# Side-chain swaps in a nanobody designed against an OsmC family peroxiredoxin

The starting design was a 126-residue nanobody directed at a largely helical surface of an OsmC family peroxiredoxin from an Acidobacteriota bacterium. All structures and changes in binding were computed, not measured.

Target sequence: MDDEQGNSGAKPIELALLALGGCTGFDVITILRKMRQPVVGYDIELHAQQRSEPPRVFTHVTIKHKLSGRIKPEALEKAIHLSETRYCSVSAMIAKTAKIETTFEIIPETEAAGE

Starting nanobody: QVQLVESGGGLVQAGGSLRLSCAASGNSGIVLGAGWYRQTPGSQRELVATIEADGTDFAGNTNYVDSVKGRFTISGDNAKNTVYLQMSSLKPEDTAVYYCNLELFDFSDFRDYDYWGQGTQVTVSS

Co-folded model of the target and the binder:
């Protein structure tokens, strides 16, 4: 459970990045399910750049929402927008010192299954 | 706060048509669906028609009470925040107060809410 390997995911600043992913990820999946979007899979890719001198706060963060299923792009855009502007507290905090850029990718699983 | 305003009711002769409208304002949630219900004095409110939404349009399943199938059509226009009931081949038994219902998901508290309009009278004379 706790990672004893000393990998970069255990450092405090990297936990802040993971918290961002968890926060917006929860919002997006919750909203998509309420919008009757059939999500088959969901991954979030996160990358951050930090200031070169202490304190090494985030300066640029990218978030990529990777979903599989028959999901309308408009519905996903609405879910992401609501998370970022209304509900995700971690995003709001980080945005005070960093530029956050958000993208998404939808992989239609039913098409991949050889329909 | 969400407010629903019905319009389009009135007096019409049997065999005639009416189009009811239900305009929503103050909506900041995710629309899950909408419906039309009707009520006569001394009776419980009866489902007339429902339509599912996916938060982006009214393109989901519809459902109708048997007595109106083929005569009434529910639809919605997400851009206008409006739900419609097109009523045709009206019968005196369709006389009632018609109520609009809107089901919303409020992400701020993760709860579903039902909102109702004030009702509009439809009277069908023979």
């Amino acid at each position: 459970m706790d990672d004893e390997q000393g990998n970069s995911g255990a450092k405090p600043i990297e936990l802040a990045l993971l918290a961002l992913g968890g926060c917006t990820g929860f919002d997006v999946i919750t909203i998509l399910r309420k919008m009757r979007q059939p999500v088959v899979g969901y991954d979030i890719e996160l990358h951050a750049q930090q200031r070169s001198e202490p304190p090494r706060v985030f300066t640029h963060v990218t978030i990529k929402h990777k979903l599989s299923g028959r999901i309308k792009p408009e519905a996903l855009e609405k879910a992401i927008h609501l998370s970022e502007t209304r509900y995700c507290s971690v995003s709001a905090m980080i945005a005070k010192t960093a530029k956050i850029e958000t993208t998404f990718e939808i992989i239609p699983e039913t098409e991949a299954a050889g329909e | 706060q969400v407010q629903l305003v019905e319009s389009g009711g009135g007096l019409v002769q049997a065999g005639g048509s009416l189009r009811l409208s239900c305009a929503a304002s103050g909506n900041s949630g995710i629309v899950l669906g909408a419906g039309w219900y009707r009520q006569t004095p001394g009776s419980q409110r009866e489902l007339v028609a429902t339509i599912e939404a996916d938060g982006t349009d009214f393109a989901g399943n519809t459902n109708y009470v048997d007595s109106v199938k083929g005569r009434f059509t529910i639809s919605g226009d997400n851009a206008k925040n409006t739900v419609y009931l097109q009523m045709s081949s009206l019968k005196p038994e369709d006389t009632a107060v018609y109520y609009c219902n809107l089901e919303l998901f409020d992400f701020s508290d993760f709860r579903d809410y039902d909102y109702w309009g004030q009702g509009t009278q439809v009277t069908v004379s023979s």

Numbering runs sequentially along each chain. CDR3 laid phenylalanines against target F26, D27, T30, I31, K34 and Y87, and CDR1 met target K34, M35 and R36. CDR2 reached target loop residues R36 and K72 and the helix carrying E74, A75 and K78.

## A53V

Binder A53, in CDR2, hydrogen-bonded to target R36 through its backbone. The A53V mutant's predicted grip was tighter than that of the starting design, and it became the current lead. The bond persisted, while binder T56 gained contact with target K78 and binder D57 lost its salt bridge to target K72. Branched valine may have steadied the loop.

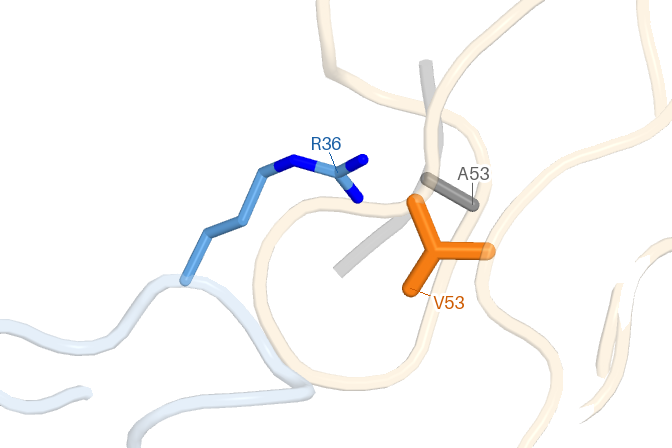
A53V beside target R36, with the old side chain gray, the new one orange and target residues blue. The close-ups each come from a single predicted structure, whose polar contacts are dashed; the discussion ignores those that don't recur across predictions.

## D54H and G55F

In CDR2, D54 hydrogen-bonded to target Q37 and K72 and formed a salt bridge with the latter, while G55 bonded backbone to backbone with target M35. Swapping in histidine and phenylalanine was predicted to compromise binding. H54 merely rested on target R36, and F55 kept the backbone bond while contacting target M35, E74, A75 and K78. The added packing apparently did not repay the lost polar bonds or glycine's flexibility.

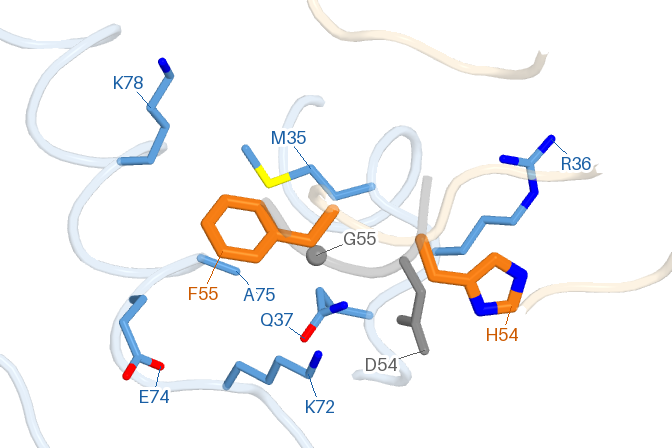
D54H and G55F among target M35, R36, Q37, K72, E74, A75 and K78.

## G55P

Binder G55, the backbone partner of target M35, was next changed alone. The binder bearing G55P was expected to engage the target far less tightly than the current lead, and it could not be placed reliably. Proline restricts the backbone and lacks an amide hydrogen, either of which could have disrupted the pairing.

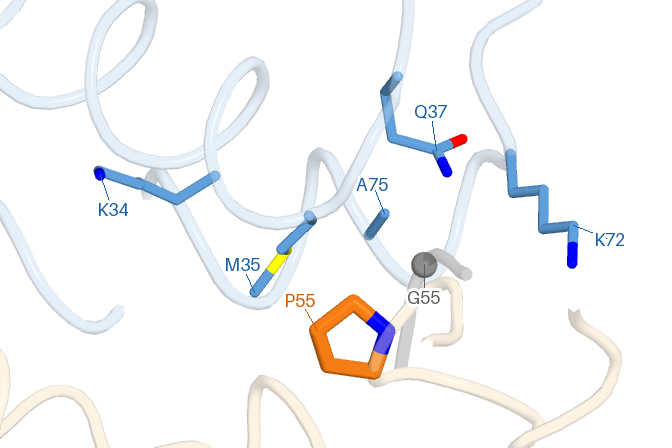
G55P laid onto the earlier design's pose, near target K34, M35, Q37, K72 and A75.

## F105Y

F105, in CDR3, lay against target T30 and K34. With F105Y, the nanobody likely ranked alongside the current lead as a binder, and the swap was not kept. Tyrosine touched the same residues, suggesting that its hydroxyl added little.

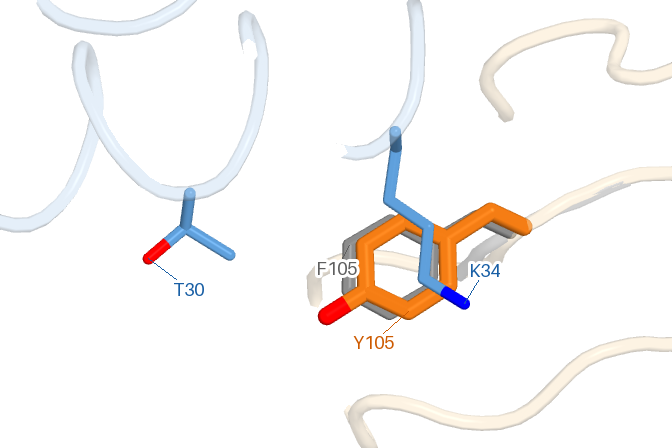
F105Y with target T30 and K34.

## S28D and F105W

CDR1 residue S28, which grazed target R86 and Y87, became aspartate, and binder F105, on target T30 and K34, became tryptophan. This mutant's modelled grip was tighter, and both swaps were carried forward. W105 additionally reached target I31, while D28 only brushed target R86. A broader ring and a negative charge near arginine could each have helped, but this mutant did not separate them.

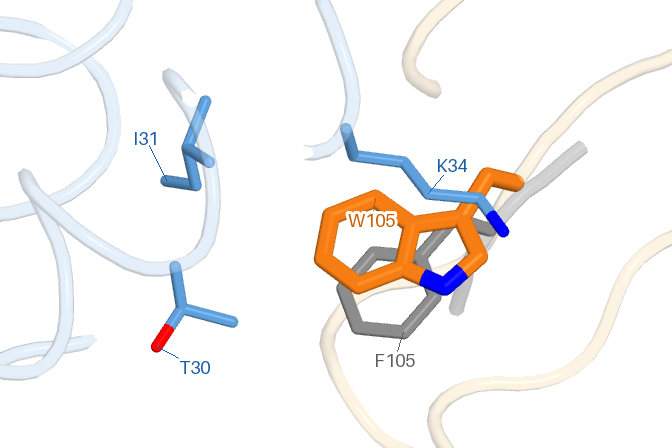
F105W with target T30, I31 and K34.

## L32W

L32, in CDR1, leaned on target K34 and made a backbone hydrogen bond to target R36. Tryptophan here would probably have weakened binding. W32 kept both interactions, but binder I30 lost contact with target M35, perhaps because the larger ring displaced the loop.

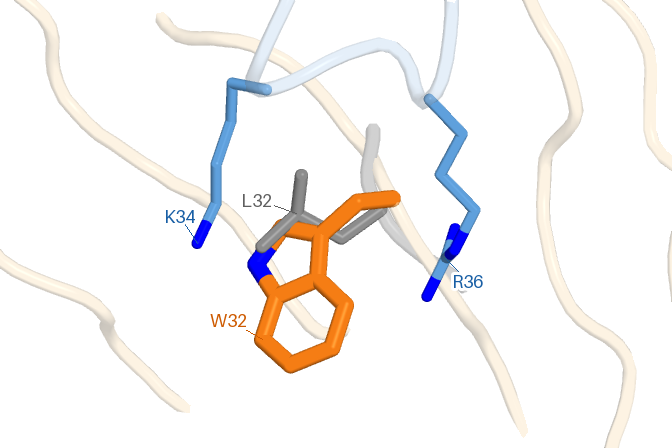
L32W with target K34 and R36.

## D54E and G55R

Binder D54 bonded to target Q37, K72 and, in this lead, R70, while binder G55 paired with target M35. Bearing D54E and G55R, the binder was predicted to engage far less tightly than the current lead. No dependable pose emerged. Losing glycine and bringing arginine toward a basic surface were plausible causes, although glutamate may have contributed.

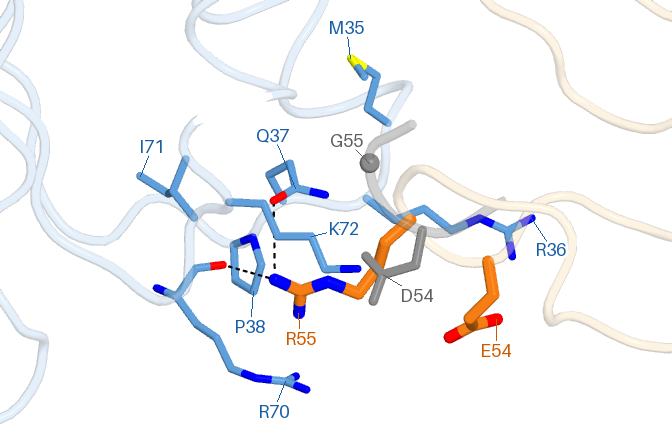
D54E and G55R near target M35, R36, Q37, R70 and K72.

## F107L

F107, in CDR3, covered target F26, D27, T30, I31 and Y87. With F107L, the nanobody ranked above the current lead in predicted binding and replaced it. Leucine gave up target F26, kept the other contacts and gained a backbone hydrogen bond to target Y87. Binder D106 and S108 also engaged that tyrosine, so the smaller side chain may have let the loop settle closer.

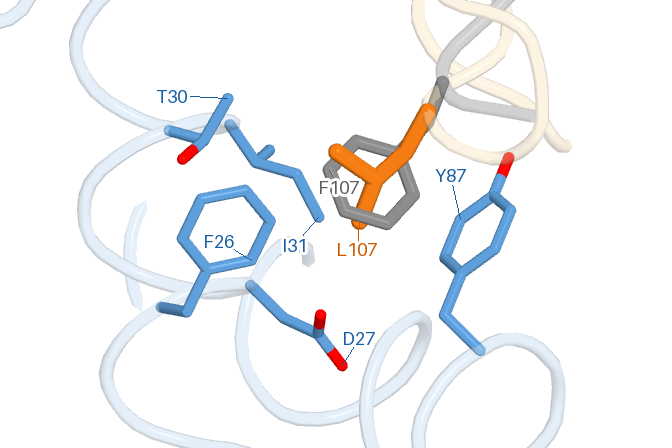
F107L with target F26, D27, T30, I31 and Y87.

## D28N and I30F

In CDR1, D28 skimmed target K78, L82 and R86, and I30 sat against target I31 and L82. With asparagine and phenylalanine in their places, the computed grip was far looser. F30 lay on target K34 and M35 instead, binder G29 lost its hydrogen bond to target K78, and binder D57 lost its salt bridge to target K72. Added bulk, lost charge or both may have been responsible.

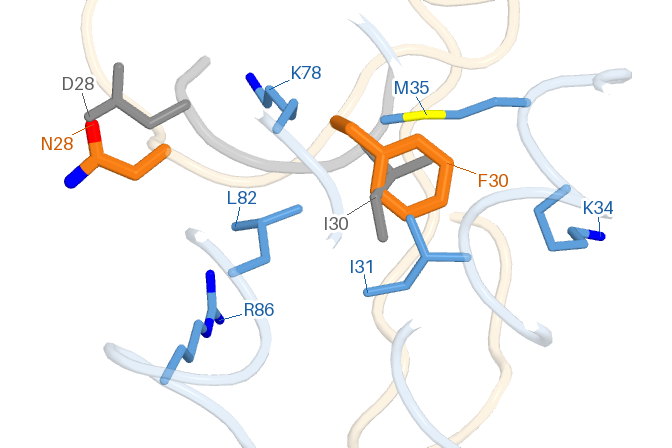
D28N and I30F with target I31, K34, M35, K78, L82 and R86.

## G29S

The backbone of binder G29 hydrogen-bonded to target K78. A swap to serine was expected to impair binding. S29 kept that bond and added another to target R86, so the contacts did not explain the decline. The loop may have needed a conformation that glycine adopts more easily.

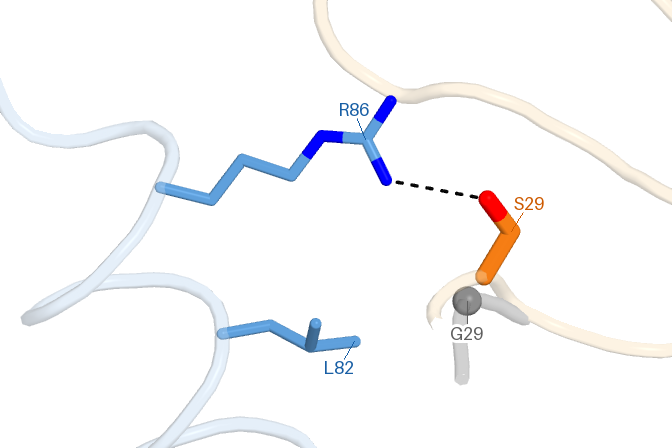
G29S with target L82 and R86.

## N27Y

N27, in CDR1, had no persistent contact with the target. The binder bearing N27Y was modelled as engaging less tightly than the current lead. Tyrosine found no lasting partner either, and the contacts gained by its neighbours left the result unexplained.

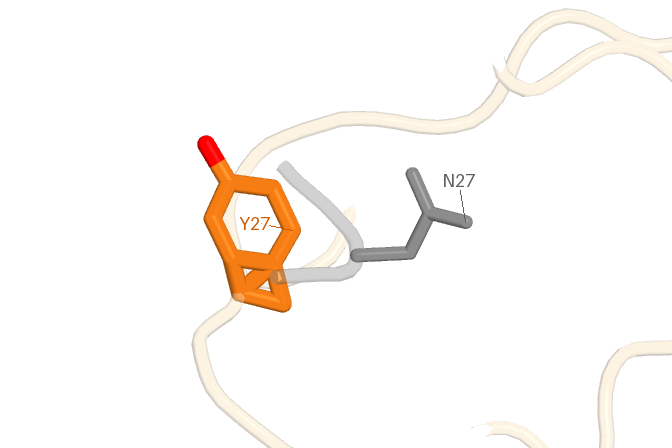
N27Y, with no target residue near enough to draw.

## D54Q

Binder D54 held target Q37 and K72 through hydrogen bonds and a salt bridge. With D54Q, the nanobody likely ranked level with the current lead, which was retained. Glutamine rested on target R36 and bonded to its backbone, which apparently made up for the lost interactions.

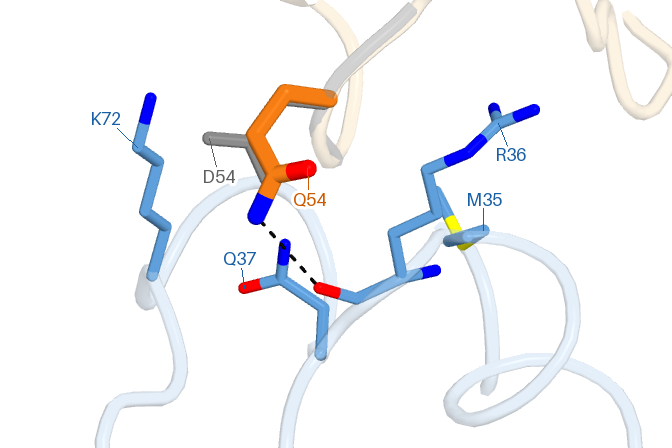
D54Q with target M35, R36, Q37 and K72.

## I30V

Binder I30, against target I31 and L82, was shortened to valine. The predicted grip was neither tighter nor looser, and isoleucine stayed. V30 touched target I31, K34 and M35, while binder D28 gained a bond to target R86 and binder G29 lost its bond to target K78. These changes seemed to balance.

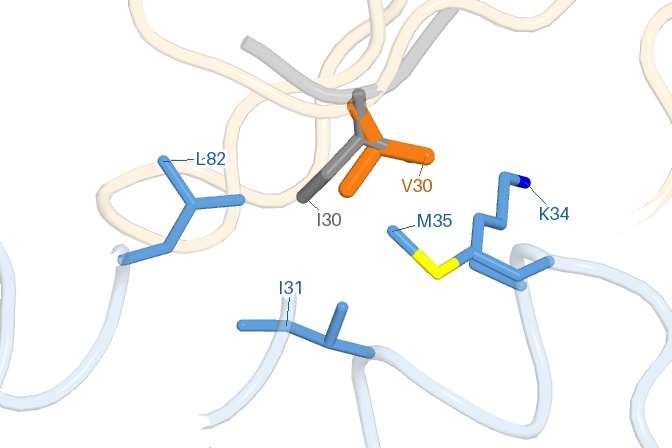
I30V with target I31, K34, M35 and L82.

## V53A

Binder V53, whose backbone bonded to target R36, was returned to alanine. This swap was predicted to compromise binding severely. The bond survived, and the contacts offered no explanation. Valine's advantage in both directions suggested a role in shaping CDR2.

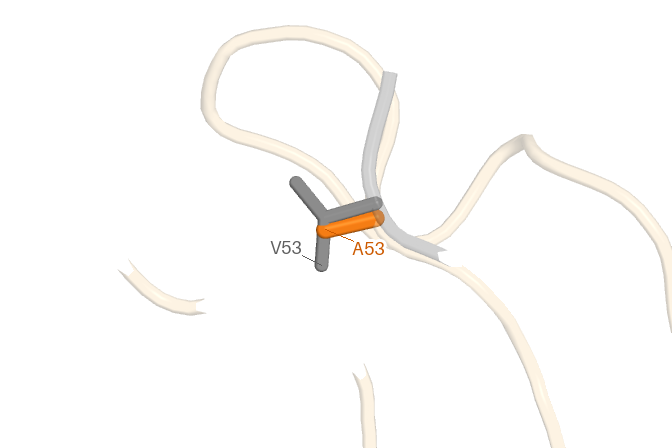
V53A, with no target residue close enough to show.

## D28Y

Binder D28 only lightly touched target K78, L82 and R86. Bearing D28Y, the binder was computed to engage less tightly than the current lead. Tyrosine just grazed target R86, binder G29 lost its bond to target K78, and binder D57 came near the like-charged target E74. Attraction to the nearby basic residues may have been lost with the aspartate.

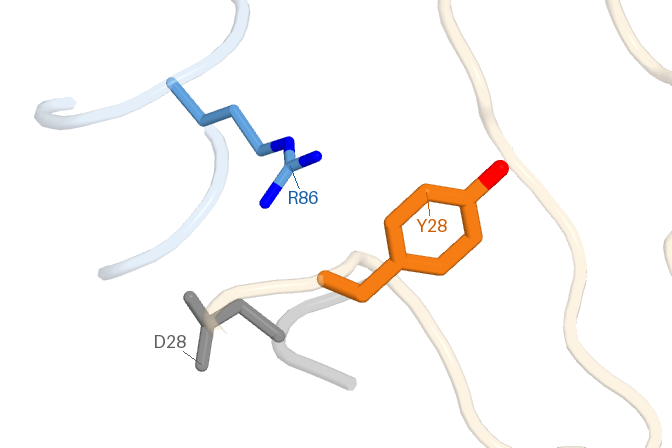
D28Y near target R86, with the old binder laid onto the new pose.

## D28S

Binder D28, at the edge of the same basic patch, was reverted to serine. With D28S, the nanobody likely ranked below the current lead as a binder. Serine gained hydrogen bonds to target R86, but binder G29 again let go of target K78. Every replacement of D28 lost that bond, suggesting that aspartate helped to position CDR1.

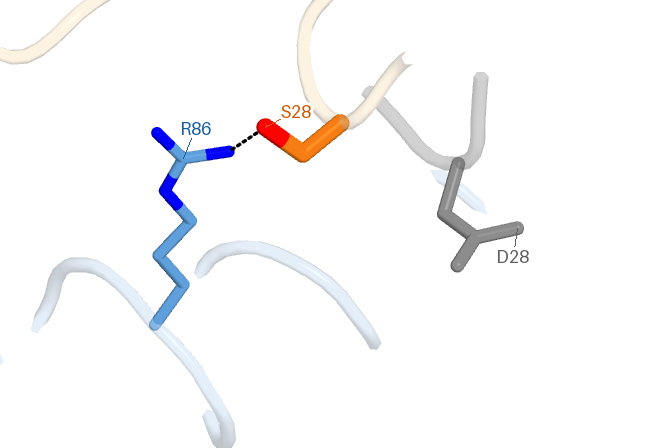
D28S with target R86.

## L107H

Binder L107 nestled against target D27, T30, I31 and Y87, with a backbone bond to the last. The L107H mutant's expected grip was looser. Histidine kept the packing and bonded to target D27, but the backbone bond disappeared, as did the contacts of binder D106 and S108 with target Y87. A ring here, as with phenylalanine, may have held the loop away.

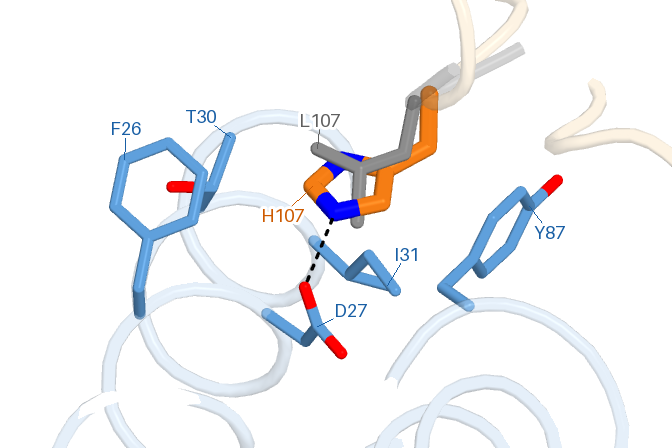
L107H with target F26, D27, T30, I31 and Y87.

## The design carrying S28D, A53V, F105W and F107L

The best design carried these four swaps. It was predicted to bind far better than the starting design, with a confidently modelled interface.

Final nanobody: QVQLVESGGGLVQAGGSLRLSCAASGNDGIVLGAGWYRQTPGSQRELVATIEVDGTDFAGNTNYVDSVKGRFTISGDNAKNTVYLQMSSLKPEDTAVYYCNLELWDLSDFRDYDYWGQGTQVTVSS

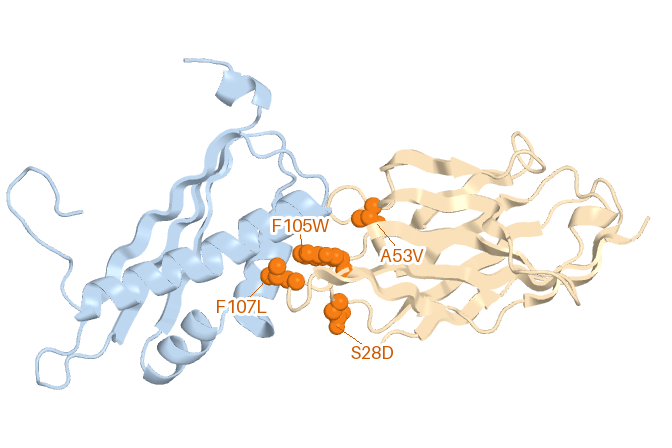
The final complex, with the target pale blue, the binder pale orange and side chains that differ from the start as orange spheres.

In CDR3, the predictions favored nonpolar packing along target T30, I31 and K34. Binder position 105 suited an aromatic ring, although tryptophan was never tested alone. Position 107 did best with leucine, which accompanied closer engagement of target Y87.

In CDR2, they favored valine at 53 and glycine at 55, whose backbones bonded to target R36 and M35, with aspartate or glutamine at 54. In CDR1, they favored aspartate at 28 near target K78 and R86, glycine at 29, isoleucine or valine at 30, and leucine at 32.

The predictions argued against new aromatic residues in CDR1, alanine at binder position 53, and replacing binder G55, although only proline was tried there alone. Extra hydrogen bonds did not by themselves improve predicted binding, which seemed to depend more on keeping each loop seated.